The target is the CRISPR type III-B/RAMP module-associated protein Cmr5 from Lentisphaerota: MNLEQIRAHNALTATQNPDRRLRGEYVKKIPAMIIQNGLLGAIAFALGKKDNDYKNIFSAVLTHLSSDQIRLNLETQPEALEVFLEALAGESSAVLRAITTETLAYLNYLRRFVAKEE
The binder we begin with, our first template, is a 65-residue miniprotein: IDRKEFKKLLKNFLKKLQDFLDKFDDDDDDSSDDSDDDNDSDFYDELQEFFKEFRELIKEFRKLR

Co-folded model of the target and the binder:
């Protein structure tokens, strides 16, 4: 599978997870938040919210980034967003930029698949 | 700052952010002048200050790299 197929497959799988509901109205807001405030800032905002709507989306992102075909060197479990934020904060600027670019590309597919559920 | 201090400061920041966000989700203040749009402007301004504080925390942590 090429990278576009991997992004699409992981995004579709994430929308089908009964344990982590993804809501389209929140998925569509995250790309702008990342662009305006950075990936780290967007994750921090999600951690500040009491509900899990944004947390579920970033957990799907973490699962994608940790998948064997993407394989970022992160040891954290998908639900450990605070540990993910800590790990990213310690990465070089080049690595953080690459992770941010991949996250935005993945969210493009996730946004489209969640919108089909209406 | 080292990783241990960063974790502590981050937890404190996230708690403050959570208290702030909860305040705007639960607005059961019994004020009778509710036609005021200043809440939206104040929310945006305060949220920007939280992001500014966060960026400075990150910058201090990354200074050692």
Every structure and every binding change here is computed, from a model that scores predicted interfaces; nothing was measured.

Judged against the template, R3F, L10M and L47M together confer strongly diminished predicted binding to the target. R3 and L10 are on the binder's first helix, L47 on its second. In the template, R3 makes no steady contact, L10 rests on the target's L85, and L47 rests on the target's F45. With all three changed, the model can't place the binder reliably, so there are no new contacts to interpret. Methionine is still hydrophobic, so the size of the drop isn't explained, and no single mutation can be blamed. The template stands.

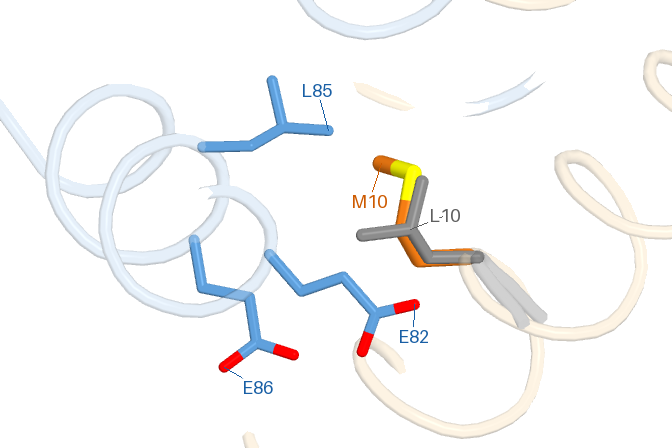
Binder mutation L10M near target residues E82, L85 and E86, with the old side chain in gray, the new one in orange and the target in blue. Dashes in these pictures mark polar contacts in a single prediction; the text goes by what most predictions agree on, which may be fewer bonds.

Per the model, L10M, F13K and R62Y probably impair recognition of the target, and by a wide margin. L10M returns, joined by F13, which only grazes the target's A44, and R62 on the second helix. R62 matters on paper: its side chain hydrogen-bonds to the backbone of the target's A89 and E91, and also to S93. Again the candidate has no trustworthy pose. One plausible cost is the loss of arginine's long, charged, hydrogen-bonding side chain, but the three mutations came together. The template stays.

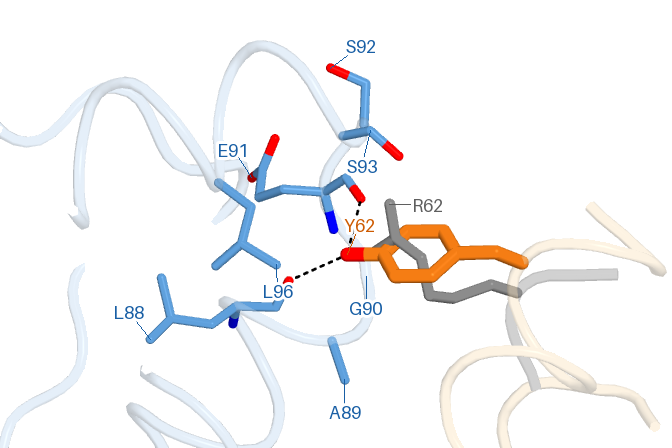
Binder mutation R62Y near target residues L88, A89, G90, E91, S92, S93 and L96.

Introduce S31Y and F61Y and what you get is a predicted improvement in binding. S31 sits in the loop between the helices and touches nothing steadily. As tyrosine, it packs against the target's M33 and F45 and hydrogen-bonds to Q36. On the second helix, position 61 keeps its contact with the target's A89 but gives up G90. The likely reason for the gain is that tyrosine brings both an aromatic ring and a polar hydroxyl to a spot that was empty, though F61Y came along too. Both mutations are carried forward in a new template.

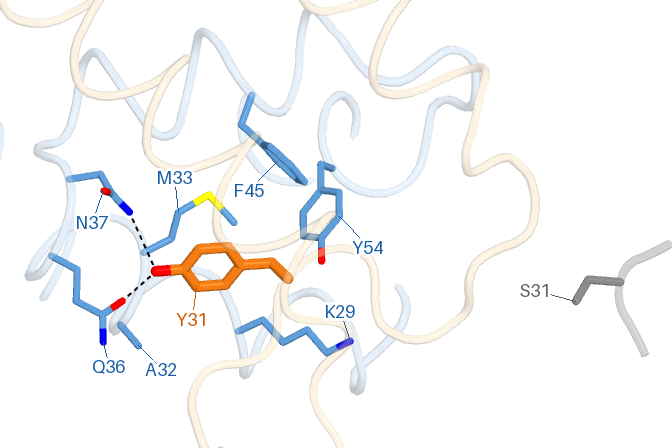
Binder mutation S31Y near target residues K29, A32, M33, Q36, N37, F45 and Y54, with the old binder laid onto the new pose.

The binder is changed by L21Q and R65Q. What follows for predicted binding is no clear net effect. L21, near the end of the first helix, packs on the target's F45, G48 and K49. Glutamine keeps all three contacts and adds side-chain hydrogen bonds to the backbone of F45 and K49. R65, at the binder's tail, grazes the target's G90 before and after. Elsewhere, the binder's D30 gains a salt bridge with the target's K29. Perhaps the new polar contacts merely offset the lost greasy surface. The template is unchanged.

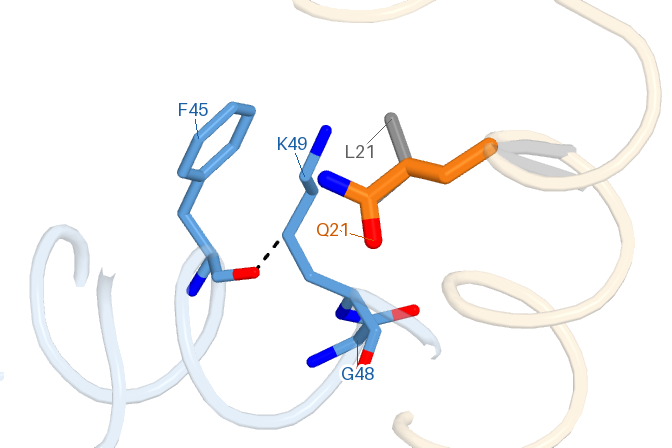
Binder mutation L21Q near target residues F45, G48 and K49.

Judged against the template, K7M, L21E and Q48M confer strongly diminished predicted binding to the target. K7, on the first helix, lies against the target's E86; L21 is the position we just visited; Q48, on the second helix, barely reaches N37. This candidate has no reliable pose either. K7M does remove a positive charge beside an acidic target residue, which may hurt, but L21E and Q48M are equally open to suspicion. We keep the template.

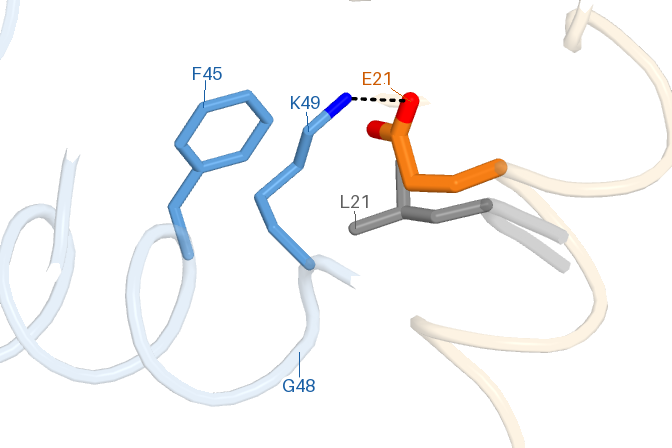
Binder mutation L21E near target residues F45, G48 and K49.

Per the model, D28L, Y61F and R62Y probably impair recognition of the target, again severely. This time we can see the pose. L28, in the loop, touches nothing steadily, just like the aspartate before it. F61 regains the target's G90 alongside A89. Y62 keeps a hydrogen bond to the backbone of E91 and packs on S92, but the bonds to A89 and S93 are gone. The binder's F6 also loses its contact with E86. The thinner hydrogen bonding at position 62 may be part of the cost. The template holds.

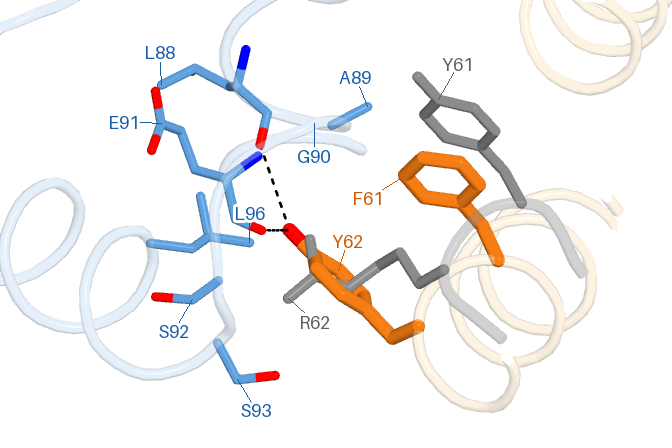
Binder mutations R62Y and Y61F near target residues L88, A89, G90, E91, S92, S93 and L96.

Introduce L17Q, F51Q and I58Q and what you get is a large predicted decline in binding. L17, on the first helix, rests on the target's G48. On the second, F51 covers N37, G41 and F45, while I58 sits on L40. The model finds no dependable pose for the triple mutant. The simplest inference is that three polar side chains strip out too much hydrophobic surface at once; which one matters most, we can't say. The template remains.

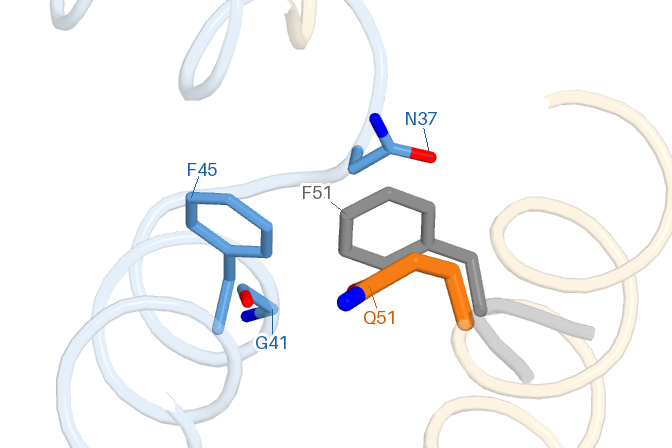
Binder mutation F51Q near target residues N37, G41 and F45.

The binder is changed by I1M, L21N and D29Q. What follows for binding is a predicted enhancement. Position 1 has no steady contact either way. N21 drops the packing on the target's F45 and G48, keeps K49, and adds a side-chain hydrogen bond to the backbone of G48. D29, in the loop, grazes K29; Q29 grazes K49 instead. Nearby, the binder's D30 picks up a hydrogen bond to the target's Y54, while Q18 loses its packing on G48. A small polar side chain seems to suit position 21, but the credit is shared. All three mutations go into the new template.

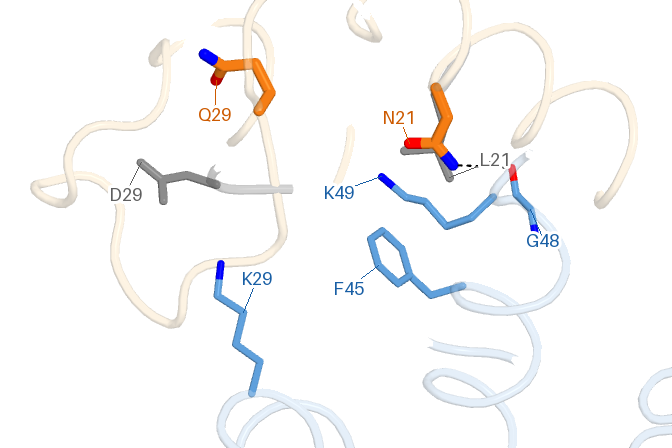
Binder mutations L21N and D29Q near target residues K29, F45, G48 and K49.

Judged against the template, Q18K, D28A and D40M confer diminished predicted binding to the target. On the first helix, K18 now packs on the target's G48, which Q18 only brushed. The two loop mutations touch nothing steadily, before or after. What disappears is a hydrogen bond from Y31's backbone to the target's K29. Removing two acids makes the binder less negative, which might matter near the target's lysines, but the contacts don't settle it. The template is kept.

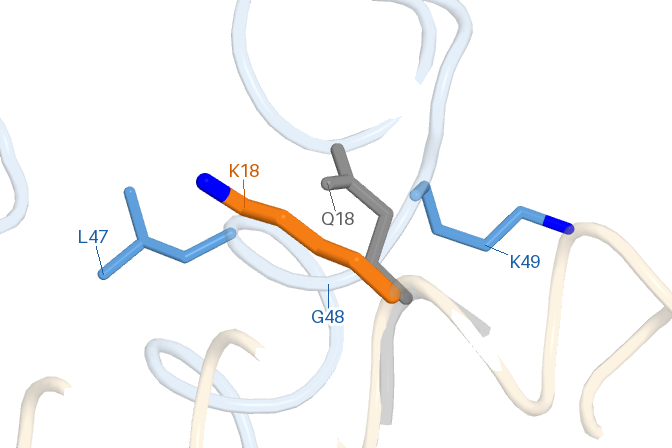
Binder mutation Q18K near target residues L47, G48 and K49.

Per the model, Q18K, D42V and L47Q probably impair recognition of the target, and heavily. K18 packs on G48 again, V42 has no steady contact, and Q47 still lies against the target's F45. The losses are in the loop: the binder's D25 gives up its salt bridge with K50, and D30 gives up its contacts with Y54. Losing a charge pair is a reasonable part of the story, though not a proven one. No change to the template.

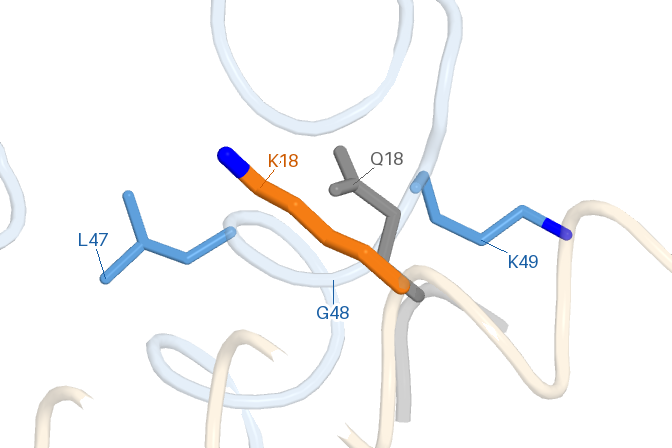
Binder mutation Q18K near target residues L47, G48 and K49, in the candidate that also carries D42V and L47Q.

Introduce Q18K and L47Q and what you get is a predicted decline in binding. K18 packs on G48 as before, but Q47 now only skims the target's F45. D30 loses its hydrogen bond to Y54, and Y31 loses one to N37. Glutamine is a poorer partner than leucine for an aromatic ring, which may explain the weaker contact. The template carries on.

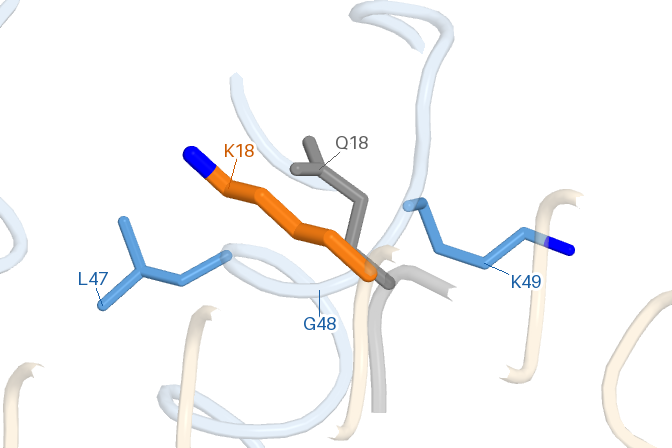
Binder mutation Q18K near target residues L47, G48 and K49, in the candidate that also carries L47Q.

The binder is changed by L17I, L47Q and R55D. What follows for binding is a large predicted impairment. I17 still packs on the target's G48 and Q47 on F45, while R55, which grazed N37 from the second helix, becomes an aspartate with no steady contact. D30 loses Y54, and Y31's backbone loses K29. The direct contacts barely change, so they don't account for so big a drop. The template stays put.

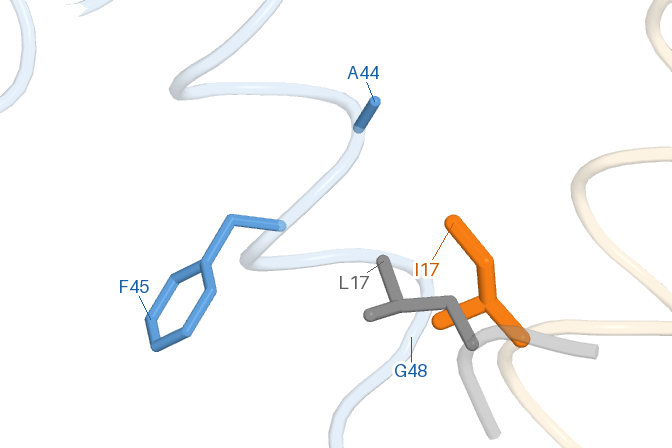
Binder mutation L17I near target residues A44, F45 and G48.

Judged against the template, L47S and F51W confer strongly diminished predicted binding to the target. S47 loses the target's F45 altogether. W51 keeps G41 and F45 and gains A44, but drops N37. The loop contacts from D30 to Y54 and from Y31's backbone to K29 vanish as well. Serine is probably too small and polar to replace leucine here; whether tryptophan's bulk also hurts is left open. The template survives.

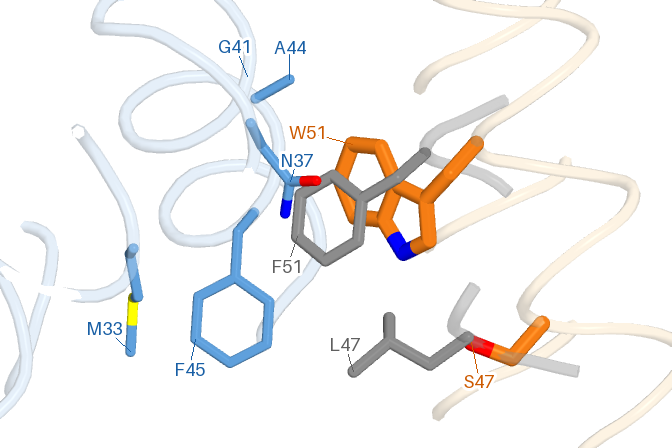
Binder mutations F51W and L47S near target residues M33, N37, G41, A44 and F45.

Per the model, R3K and Q18K probably leave recognition of the target about as it was. K3 has no steady contact, like R3. K18 packs on G48, and D25 loses its salt bridge with K50. Compare this with Q18K plus L47Q: here Q18K is tolerated, which shifts suspicion in that earlier pair towards L47Q. The template is not replaced.

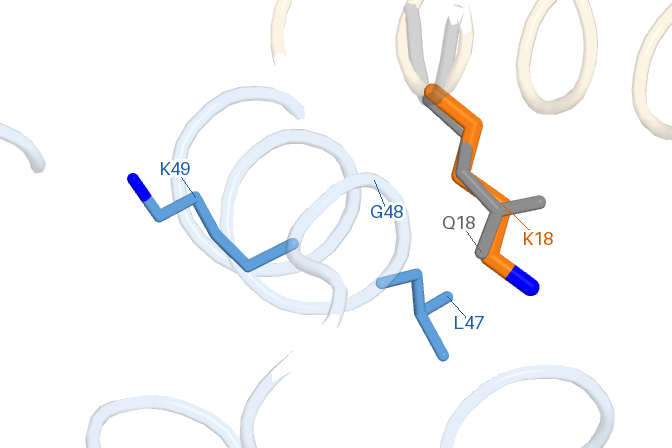
Binder mutation Q18K near target residues L47, G48 and K49, in the candidate that also carries R3K.

Introduce S32I and F51L and what you get is a large predicted decline in binding. S32, in the loop, only brushed the target's Q36, and I32 has no steady contact. L51 holds on to N37 but loses G41 and F45. Leucine is smaller than phenylalanine and has no ring, so it likely fills this site less well. The template is retained.

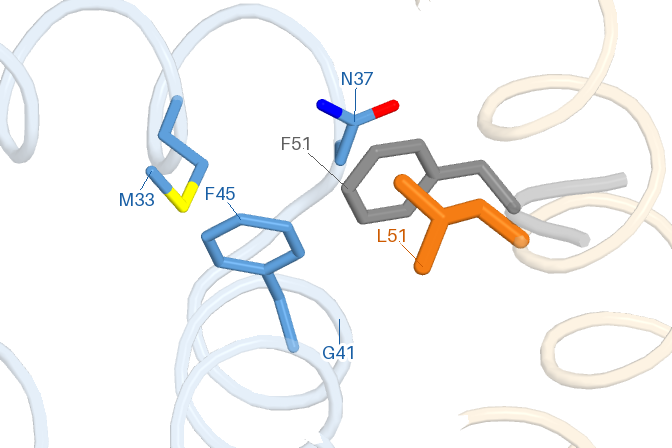
Binder mutation F51L near target residues M33, N37, G41 and F45.

The binder is changed by F13Y and R65F. What follows for predicted binding is no clear net effect. Y13 grazes the target's A44 just as F13 did. In the template, R65 packs on G90 and its side chain hydrogen-bonds to that residue's backbone; F65 keeps only the packing. L17 gains contact with F45, which may help balance the loss. The template is left as it is.

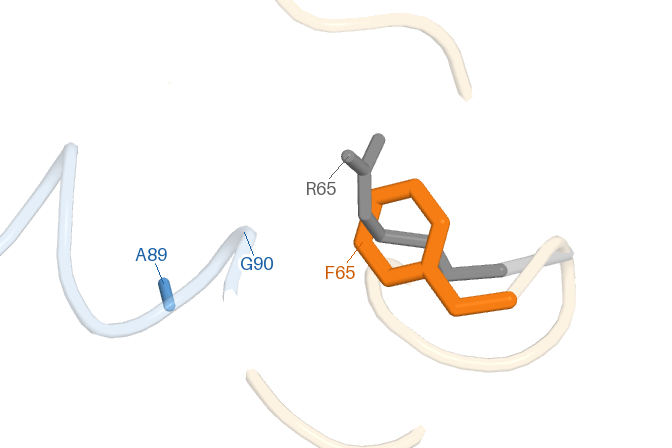
Binder mutation R65F near target residues A89 and G90.

So the overall best is the template itself, the starting design plus S31Y, F61Y, I1M, L21N and D29Q, with predicted binding far better than the start: MDRKEFKKLLKNFLKKLQDFNDKFDDDDQDYSDDSDDDNDSDFYDELQEFFKEFRELIKEYRKLR

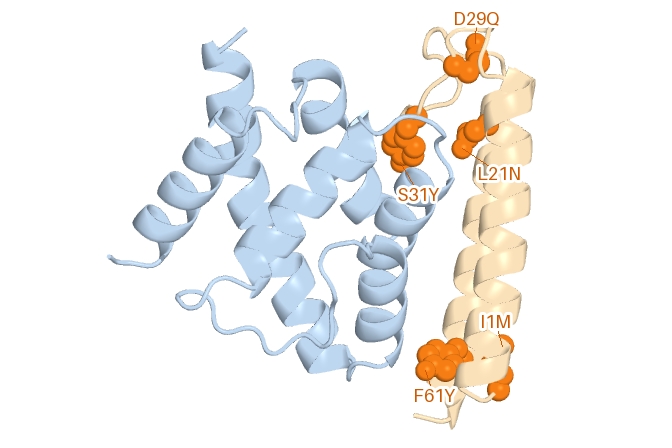
The whole complex, with the target in pale blue, the binder in pale orange, and the side chains that differ from the start as orange spheres.

What does this target want from a binder? The predictions favor a hydrophobic core shared by two helices. At binder position 51, phenylalanine looks best: glutamine, tryptophan and leucine all came with large declines, though never alone. Keep leucine at 47, facing the target's F45; methionine, glutamine and serine all appeared in losing sets. Leave L10, L17 and I58 hydrophobic too, remembering that even mild swaps at 10 and 17 sat in failing combinations.

At 62, keep arginine for its hydrogen bonds around the target's A89, E91 and S93; tyrosine was in two heavy losses, both with company. At 31, tyrosine is favored, for its mix of ring and hydroxyl. At 21, a neutral polar side chain is welcome: asparagine was in an improved set and glutamine held level, while glutamate appeared only in a collapse.

In the loop, acids such as D25 and D30 suit the target's lysines, so be wary of stripping that charge, even though D29Q was accepted. Positions 18 and 65 look forgiving. Above all, avoid trading the buried hydrophobics for polar groups, and test mutations singly where you can, because most of these lessons come from mutations made together.